Substitutions in a minibinder against a Moraxella racemase family protein

The target is an aspartate/glutamate racemase family protein from Moraxella.

Target sequence: MVGCLRILLATNTMHKVAEFITDAIDVPFLHLIDITAQAIAIQGLDKVGLLGTSFSMTDGFYQTTLAKYGIQTIIPNESDQQIVHRIIYDELCLNEIKPSAAEQYIQIIKTLKAQGAQAVILGCTEIGLLINEENSPLPVFDTTLLHIDAAVAWMLAQ

Starting minibinder: DDIDMVIRLLEVLIAILEQQPQSSRTRYVLRILKRMLRLLKKYKKKNKHKKVKNEKFVKAIMSLLSALLGPQGISVTYEDGKFIIEVQ

Computed backbone of the complex, before any changes:
Amino acid sequence: MVGCLRILLATNTMHKVAEFITDAIDVPFLHLIDITAQAIAIQGLDKVGLLGTSFSMTDGFYQTTLAKYGIQTIIPNESDQQIVHRIIYDELCLNEIKPSAAEQYIQIIKTLKAQGAQAVILGCTEIGLLINEENSPLPVFDTTLLHIDAAVAWMLAQ
Amino acid sequence: DDIDMVIRLLEVLIAILEQQPQSSRTRYVLRILKRMLRLLKKYKKKNKHKKVKNEKFVKAIMSLLSALLGPQGISVTYEDGKFIIEVQ
């Protein structure tokens, strides 16, 4: 489990789910990023946006892992990164889910689309509370849902 | 069969949550449970003659469900081969 991501997840019930899955079934978080990359590659996409915490967007884990599959990862500009990060911590982690937050995320995704992103990765569980396939300007790769797929498959294989 | 028991548990939990107010969090929890249900049903369809007794699988599922459902006011325990659901 990646230490900084675990600290960020400790205050949110949904992220405790990912932590329990990782601990209980011995699937490291970095392997789960490979699962996301494979799902993107199967669709033939090679340039995607990433939304998450400021740390996850900038620490290089997604970028490095996706590059192994020939996928370029782009992140929002610095001011948009701060919007994404602050909504996670100041609103979504406190169970405050506002239409204005969804509108801001949608606008950020449109900006990533204009920069050539073909899809968007939701790298933080809380973002799935706001953004899904129904309201996103781009196809969505929700890492929480992909983690569930992997965990169930692993449990059934044992 | 433990997978059949978990399938029935998920169906009951989904029905309970569908009767609650449909906040964004409740809808997201429902998406997770429905996704799990679909995956388990697909597994059973491909392996319908296999009976599975897997205590490690049941323990992992109970941990996941406790984390998902506690904030919804729902607790699930497993005792003597039965799931016990309490709604608060």

All structures and outcomes here are computed predictions, and none comes from an assay.

The first trial changes the binder's isoleucine 3 to leucine and isoleucine 61 to glutamate, and is predicted to weaken binding. Ile3, in helix 1, originally rests against the target's Leu156, and Ile61, in helix 3, against its Met155. The variant cannot be placed reliably, but a charge beside that nonpolar methionine is a plausible cost. The starting design remains the running best.

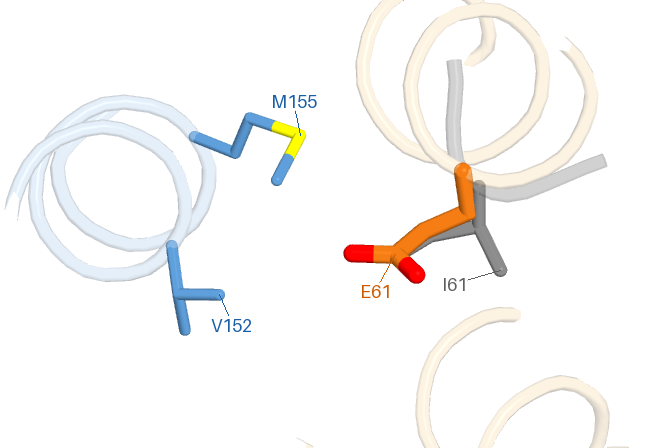
Isoleucine 61 to glutamate near the target's Val152 and Met155, with the old side chain gray, the new one orange and target residues blue. Throughout, dashed lines are the polar contacts of just the one model drawn; the discussion ignores those that don't recur across predictions.

Changing serine 24 to isoleucine, asparagine 54 to phenylalanine and isoleucine 61 to lysine greatly reduces predicted binding. Ser24, in helix 2, meets the target's Ile97, while the loop residue Asn54 only grazes its Met155 and Gln158. Again no dependable pose emerges. Position 61 may tolerate neither charge, although the other substitutions could contribute.

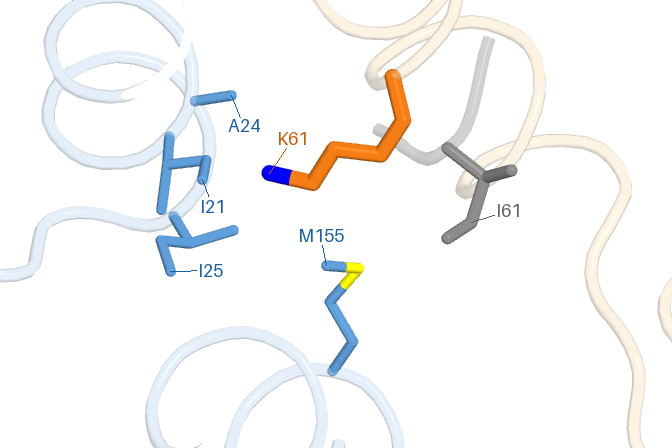
Isoleucine 61 to lysine, overlaid on the earlier pose, with the target's Ile21, Ala24, Ile25 and Met155.

Arginine 31 to leucine with arginine 35 to valine, both in helix 2, is disfavored by the calculation. Arg31 has little contact to lose, but Arg35 lies along the target's Leu145 and forms a salt bridge with its Asp149. Valine has neither that reach nor that charge, though the variant's placement is too uncertain to show the consequences.

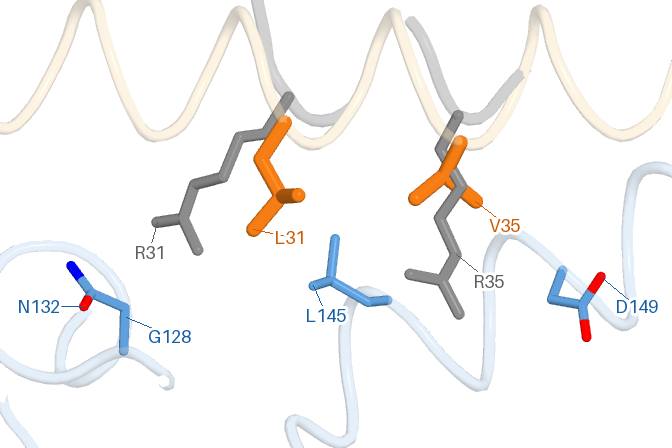
Arginine 31 to leucine and arginine 35 to valine, with the target's Gly128, Asn132, Leu145 and Asp149.

Valine 52 to phenylalanine with alanine 60 to asparagine is predicted to strengthen binding greatly. From its loop, Phe52 reaches the target's Leu156, whereas valine had no steady partner. Asn60, in helix 3, keeps alanine's contact with the target's Met155. The binder's Phe57 also gains the target's Leu156, and its Ser63 gains the target's Phe20. Fuller burial of the leucine is a reasonable explanation, but neither substitution is isolated. Both enter the running best.

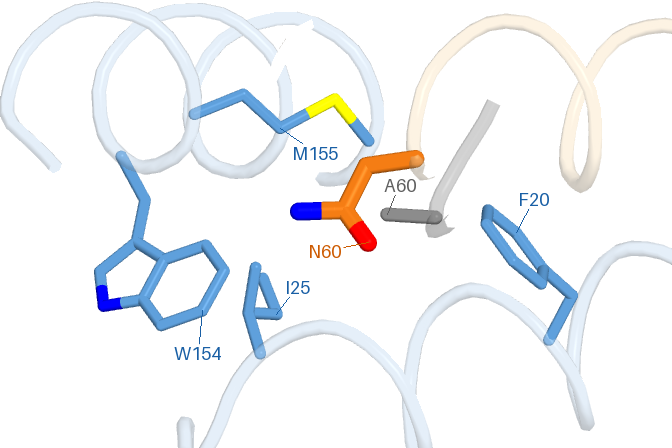
Alanine 60 to asparagine, with the target's Phe20, Ile25, Trp154 and Met155.

With arginine 25 to lysine, arginine 35 to methionine and alanine 67 to asparagine, predicted binding is essentially unchanged. Lys25, in helix 2, preserves the hydrogen bond to the target's Asn95, and Asn67, in helix 3, stays marginal. Met35 gives up the salt bridge and a backbone hydrogen bond but lies against the target's Leu145, Ile148 and Asp149. A long nonpolar chain may therefore compensate where a short valine cannot. None is kept.

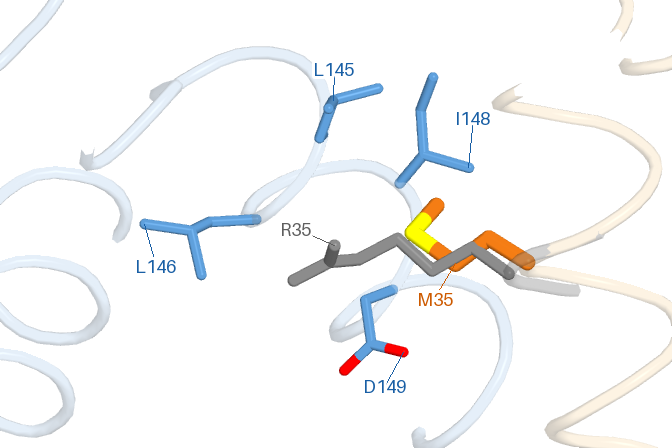
Arginine 35 to methionine, with the target's Leu145, Leu146, Ile148 and Asp149.

Arginine 25 to histidine, arginine 31 to leucine and alanine 67 to methionine are together predicted to be harmless, without displacing the running best. His25 loses the hydrogen bond to the target's Asn95, while Leu31 gains the target's Leu145 and Met67 its Lys16, Val17 and Phe20. These gains and losses may cancel. Leucine being tolerated here points toward Val35 as the earlier liability.

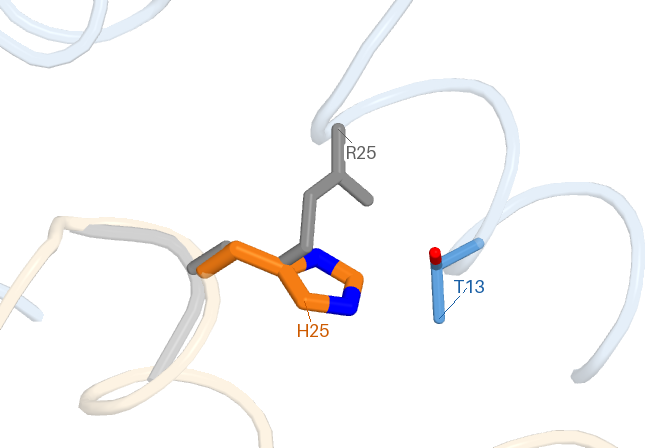
Arginine 25 to histidine near the target's Thr13, with the old binder overlaid on the new pose.

Methionine 36 to lysine with serine 63 to glutamate is expected to give a much weaker binder. Met36, in helix 2, brushes the target's Ile148 and Val152, and Ser63, in helix 3, touches its Phe20. The variant has no trustworthy pose. Both substitutions put charge beside nonpolar groups, which cannot replace the water a charge sheds on burial.

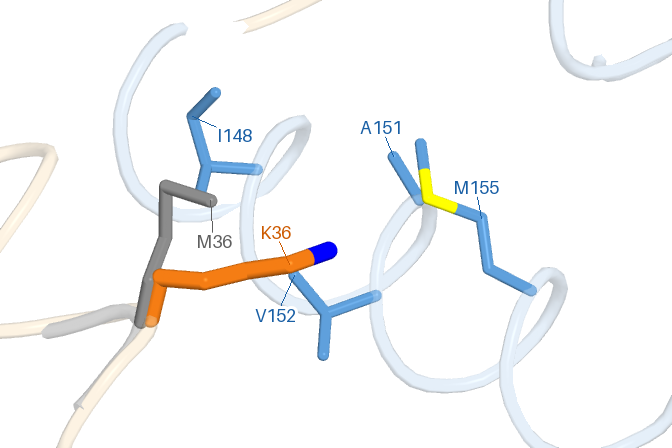
Methionine 36 to lysine, overlaid on the earlier pose, with the target's Ile148, Ala151, Val152 and Met155.

The next trial pairs arginine 31 to leucine with isoleucine 61 to proline, and predicted binding falls sharply. Leu31 again reaches the target's Leu145 and Pro61 still meets its Met155, but the binder's Ile3 leaves the target's Leu156. Since Leu31 was tolerated before, proline is the likelier cause: it lacks the backbone NH that helical hydrogen bonding requires.

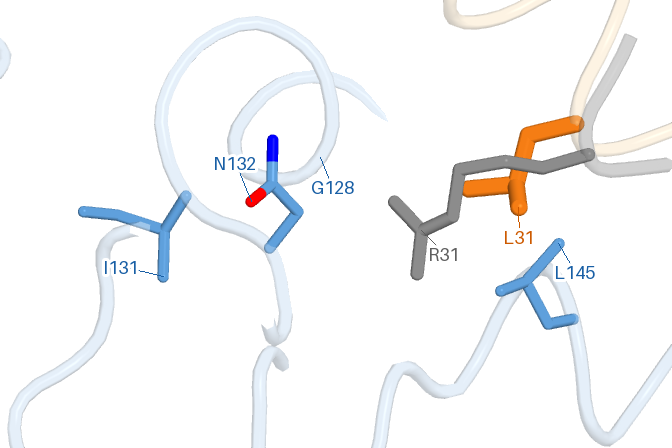
Arginine 31 to leucine, with the target's Gly128, Ile131, Asn132 and Leu145.

Phenylalanine 57 to tyrosine with proline 71 to alanine, both in helix 3, is strongly disfavored by the calculation. Tyr57 keeps the target's Met155 and Leu156, and Ala71 keeps its Thr13. The binder's Arg35 loses a hydrogen bond to the target's backbone while its Arg31 gains one. These contacts do not explain so large a loss.

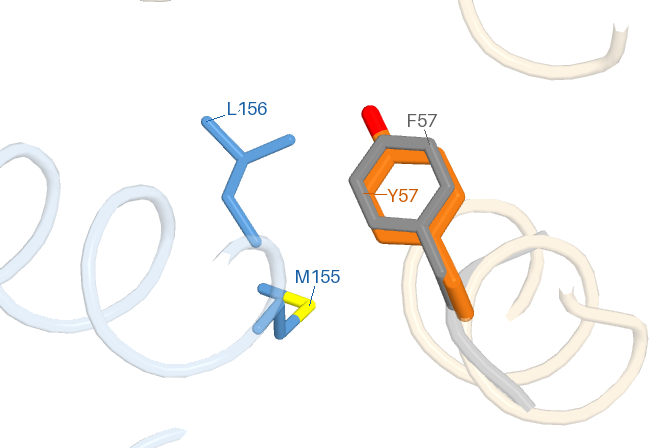
Phenylalanine 57 to tyrosine, with the target's Met155 and Leu156.

Arginine 27 to methionine with isoleucine 61 to glutamine is predicted to be very harmful. Position 27, in helix 2, has no lasting target contact either way, which directs suspicion to Gln61, even though it still touches the target's Met155. Taken with the glutamate, lysine and proline variants, this suggests that position 61 needs a nonpolar side chain compatible with a helix.

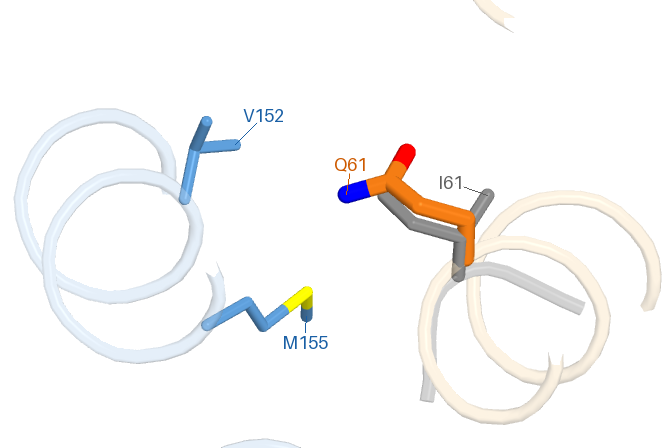
Isoleucine 61 to glutamine, with the target's Val152 and Met155.

Predicted binding is improved by serine 24 to alanine with methionine 36 to isoleucine. Ala24 keeps serine's contact with the target's Ile97, and Ile36 settles against its Ile148 and Val152, which methionine only skimmed. Alanine suits a helix and branched isoleucine plausibly fills the nonpolar patch better, so either may help. This becomes the running best.

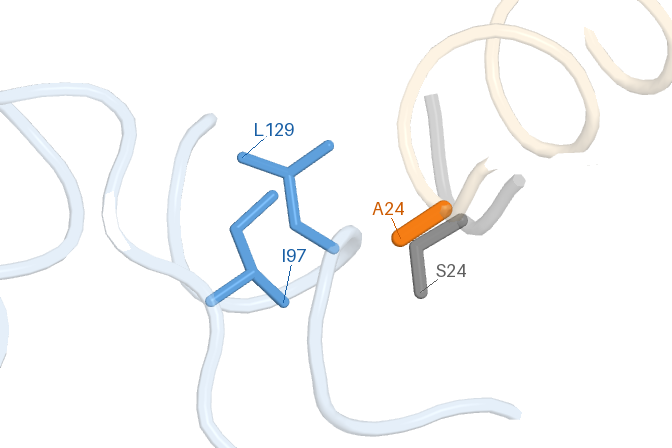
Serine 24 to alanine, with the target's Ile97 and Leu129.

Tyrosine 43 to isoleucine, phenylalanine 52 to leucine and alanine 67 to isoleucine together reduce predicted binding. Ile43, in helix 2, still touches the target's Leu156, but Leu52 no longer does, and the binder's Leu64 leaves the target's Met155. Ile67 gains the target's Lys16, Val17 and Phe20, apparently too little to offset removing the aromatic rings.

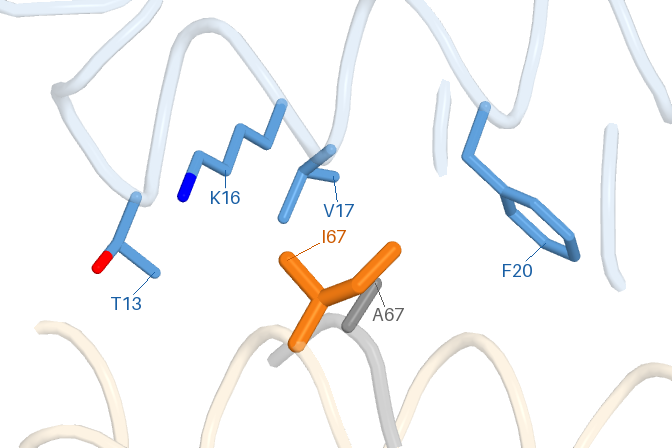
Alanine 67 to isoleucine, with the target's Thr13, Lys16, Val17 and Phe20.

Isoleucine 3 to valine, phenylalanine 52 to tyrosine and proline 71 to phenylalanine leave predicted binding about level. Val3 draws back from the target's Leu156, while Tyr52 keeps that contact and adds a hydrogen bond to the leucine's backbone. Phe71 extends from the target's Thr13 to its Thr11 and Asn12. Either ring appears workable at position 52, but the running best stands.

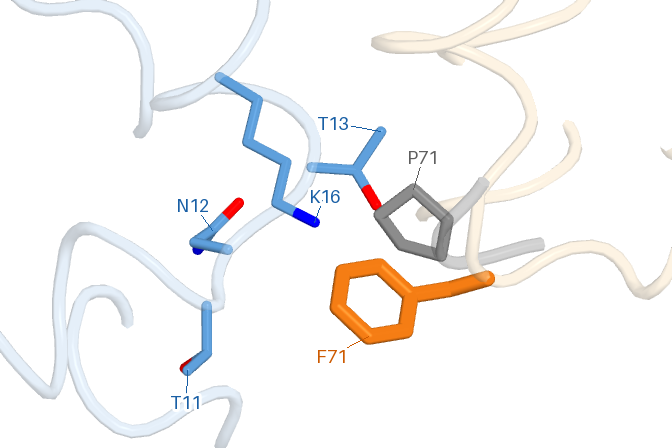
Proline 71 to phenylalanine, with the target's Thr11, Asn12, Thr13 and Lys16.

Tyrosine 43 to glutamine with asparagine 60 to leucine is predicted to weaken binding considerably. Gln43 retains the target's Leu156, and Leu60 adds the target's Ala24 to its Met155 contact. However, the binder's Ile61 and Leu64 both lose that methionine, and its Ser63 loses the target's Phe20. Leucine may shift helix 3, and the missing tyrosine ring may also matter.

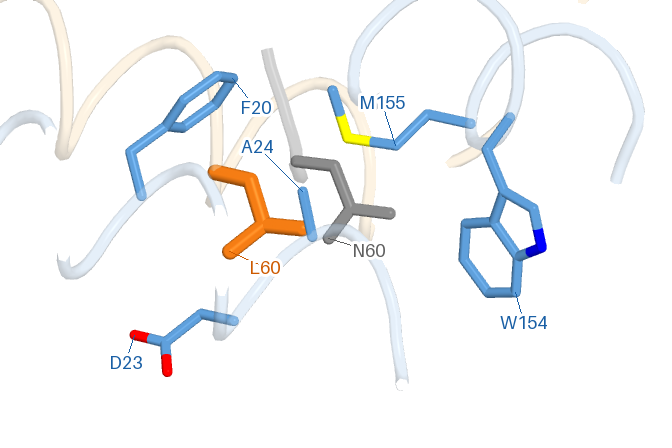
Asparagine 60 to leucine, with the target's Phe20, Asp23, Ala24, Trp154 and Met155.

The calculation favors valine 12 to glutamate, valine 29 to isoleucine and leucine 39 to isoleucine. Neither Glu12 in helix 1 nor Ile29 in helix 2 holds a target contact, and Ile39, like leucine, sits against the target's Asp149 and Val152. The binder's Tyr28 gains the target's Leu145, but the contacts otherwise explain little, and the benefit may arise within the binder. All three join the running best.

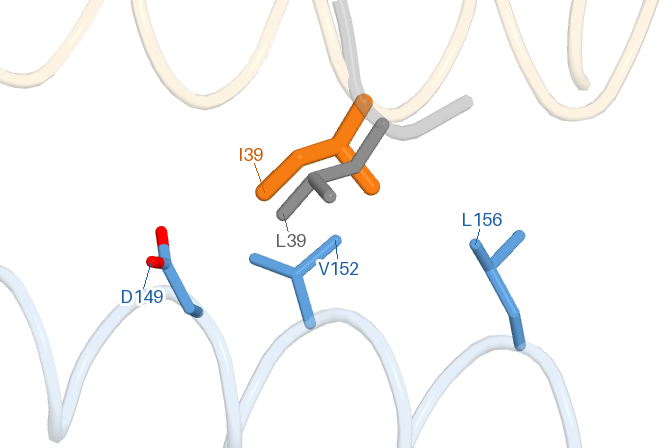
Leucine 39 to isoleucine, with the target's Asp149, Val152 and Leu156.

Arginine 31 to lysine, alanine 67 to glutamine and glycine 70 to arginine make little difference to predicted binding. Lys31 trades a hydrogen bond to the backbone of the target's Gly128 for a salt bridge with its Glu133 and contact with its Leu145. Gln67 loosens contact with the target's Lys16, and Arg70, in helix 3, brings a like charge near that lysine, perhaps cancelling any gain. The trial is set aside.

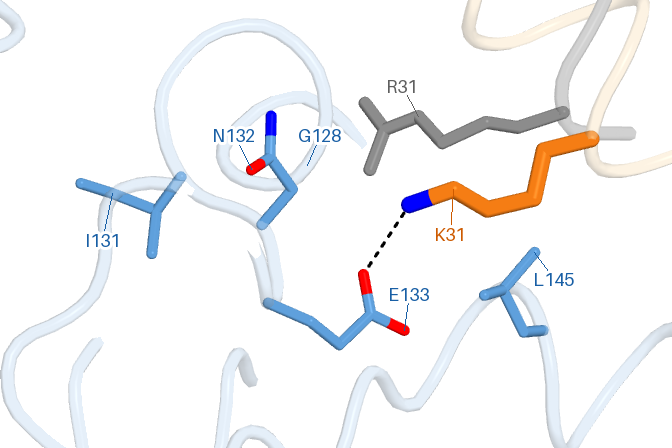
Arginine 31 to lysine, with the target's Gly128, Ile131, Asn132, Glu133 and Leu145.

Leucine 64 to methionine with alanine 67 to glutamine is likewise predicted to be neutral and is not kept. Met64, in helix 3, holds the target's Met155 and exchanges its Ile148 for Phe20, seemingly an even nonpolar trade. Gln67 again only skirts the target.

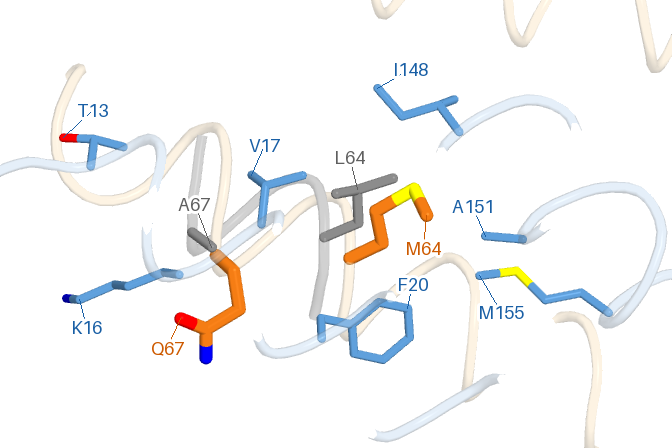
Leucine 64 to methionine and alanine 67 to glutamine, with target residues including Lys16, Phe20, Ile148 and Met155.

Leucine 40 to isoleucine with tyrosine 43 to leucine, both in helix 2, is expected to produce a far weaker binder. Ile40 largely loses leucine's contact with the target's Leu156, and Leu43 keeps its contact with a smaller side chain. Both may leave that target residue less well covered. Every variant lacking Tyr43 fares worse, though none changes it alone.

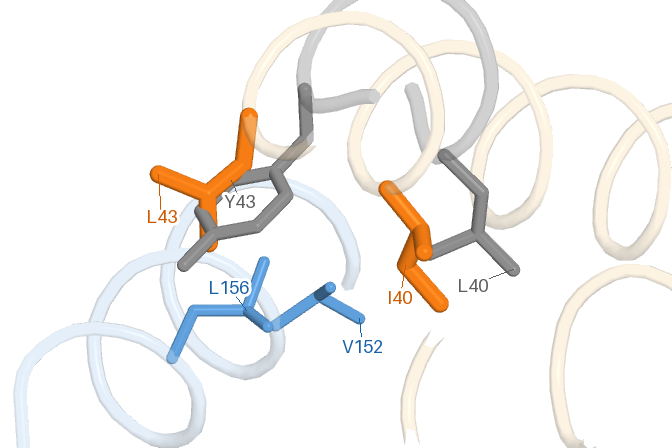
Leucine 40 to isoleucine and tyrosine 43 to leucine, with the target's Val152 and Leu156.

The best design overall carries Glu12, Ala24, Ile29, Ile36, Ile39, Phe52 and Asn60. It has a confidently modelled interface and is expected to be a much stronger binder than the start.

Final minibinder: DDIDMVIRLLEELIAILEQQPQSARTRYILRILKRILRILKKYKKKNKHKKFKNEKFVKNIMSLLSALLGPQGISVTYEDGKFIIEVQ

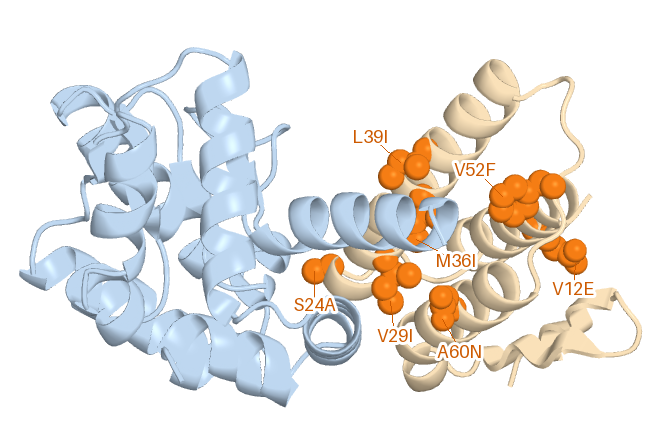
The final complex, with the target pale blue, the binder pale orange and side chains that differ from the start as orange spheres.

The predictions favor close nonpolar coverage of the target's helix bearing Ile148, Val152, Met155 and Leu156. On the binder, that means Leu40, Tyr43, Phe57 and an aromatic ring at position 52 around the target's Leu156. Against the target's Met155 they favor Ile61, leucine or methionine at 64, and a modest side chain such as Asn60. Isoleucines at binder positions 32, 36 and 39 cover the target's Ile148 and Val152.

Further along, binder position 35 appears to need a long side chain, arginine or methionine, beside the target's Leu145 and Asp149. The binder's Tyr28 and Arg25, modelled with hydrogen bonds to the target's Asp142 and Asn95, complete the interface, although positions 25, 31 and 67 tolerate variety and extra contacts there bring no clear predicted gain. With the caution that substitutions were always tried in groups, the predictions argue against charge at binder positions 36 and 63, polar residues or proline at 61, and loss of the aromatic rings around the target's Leu156.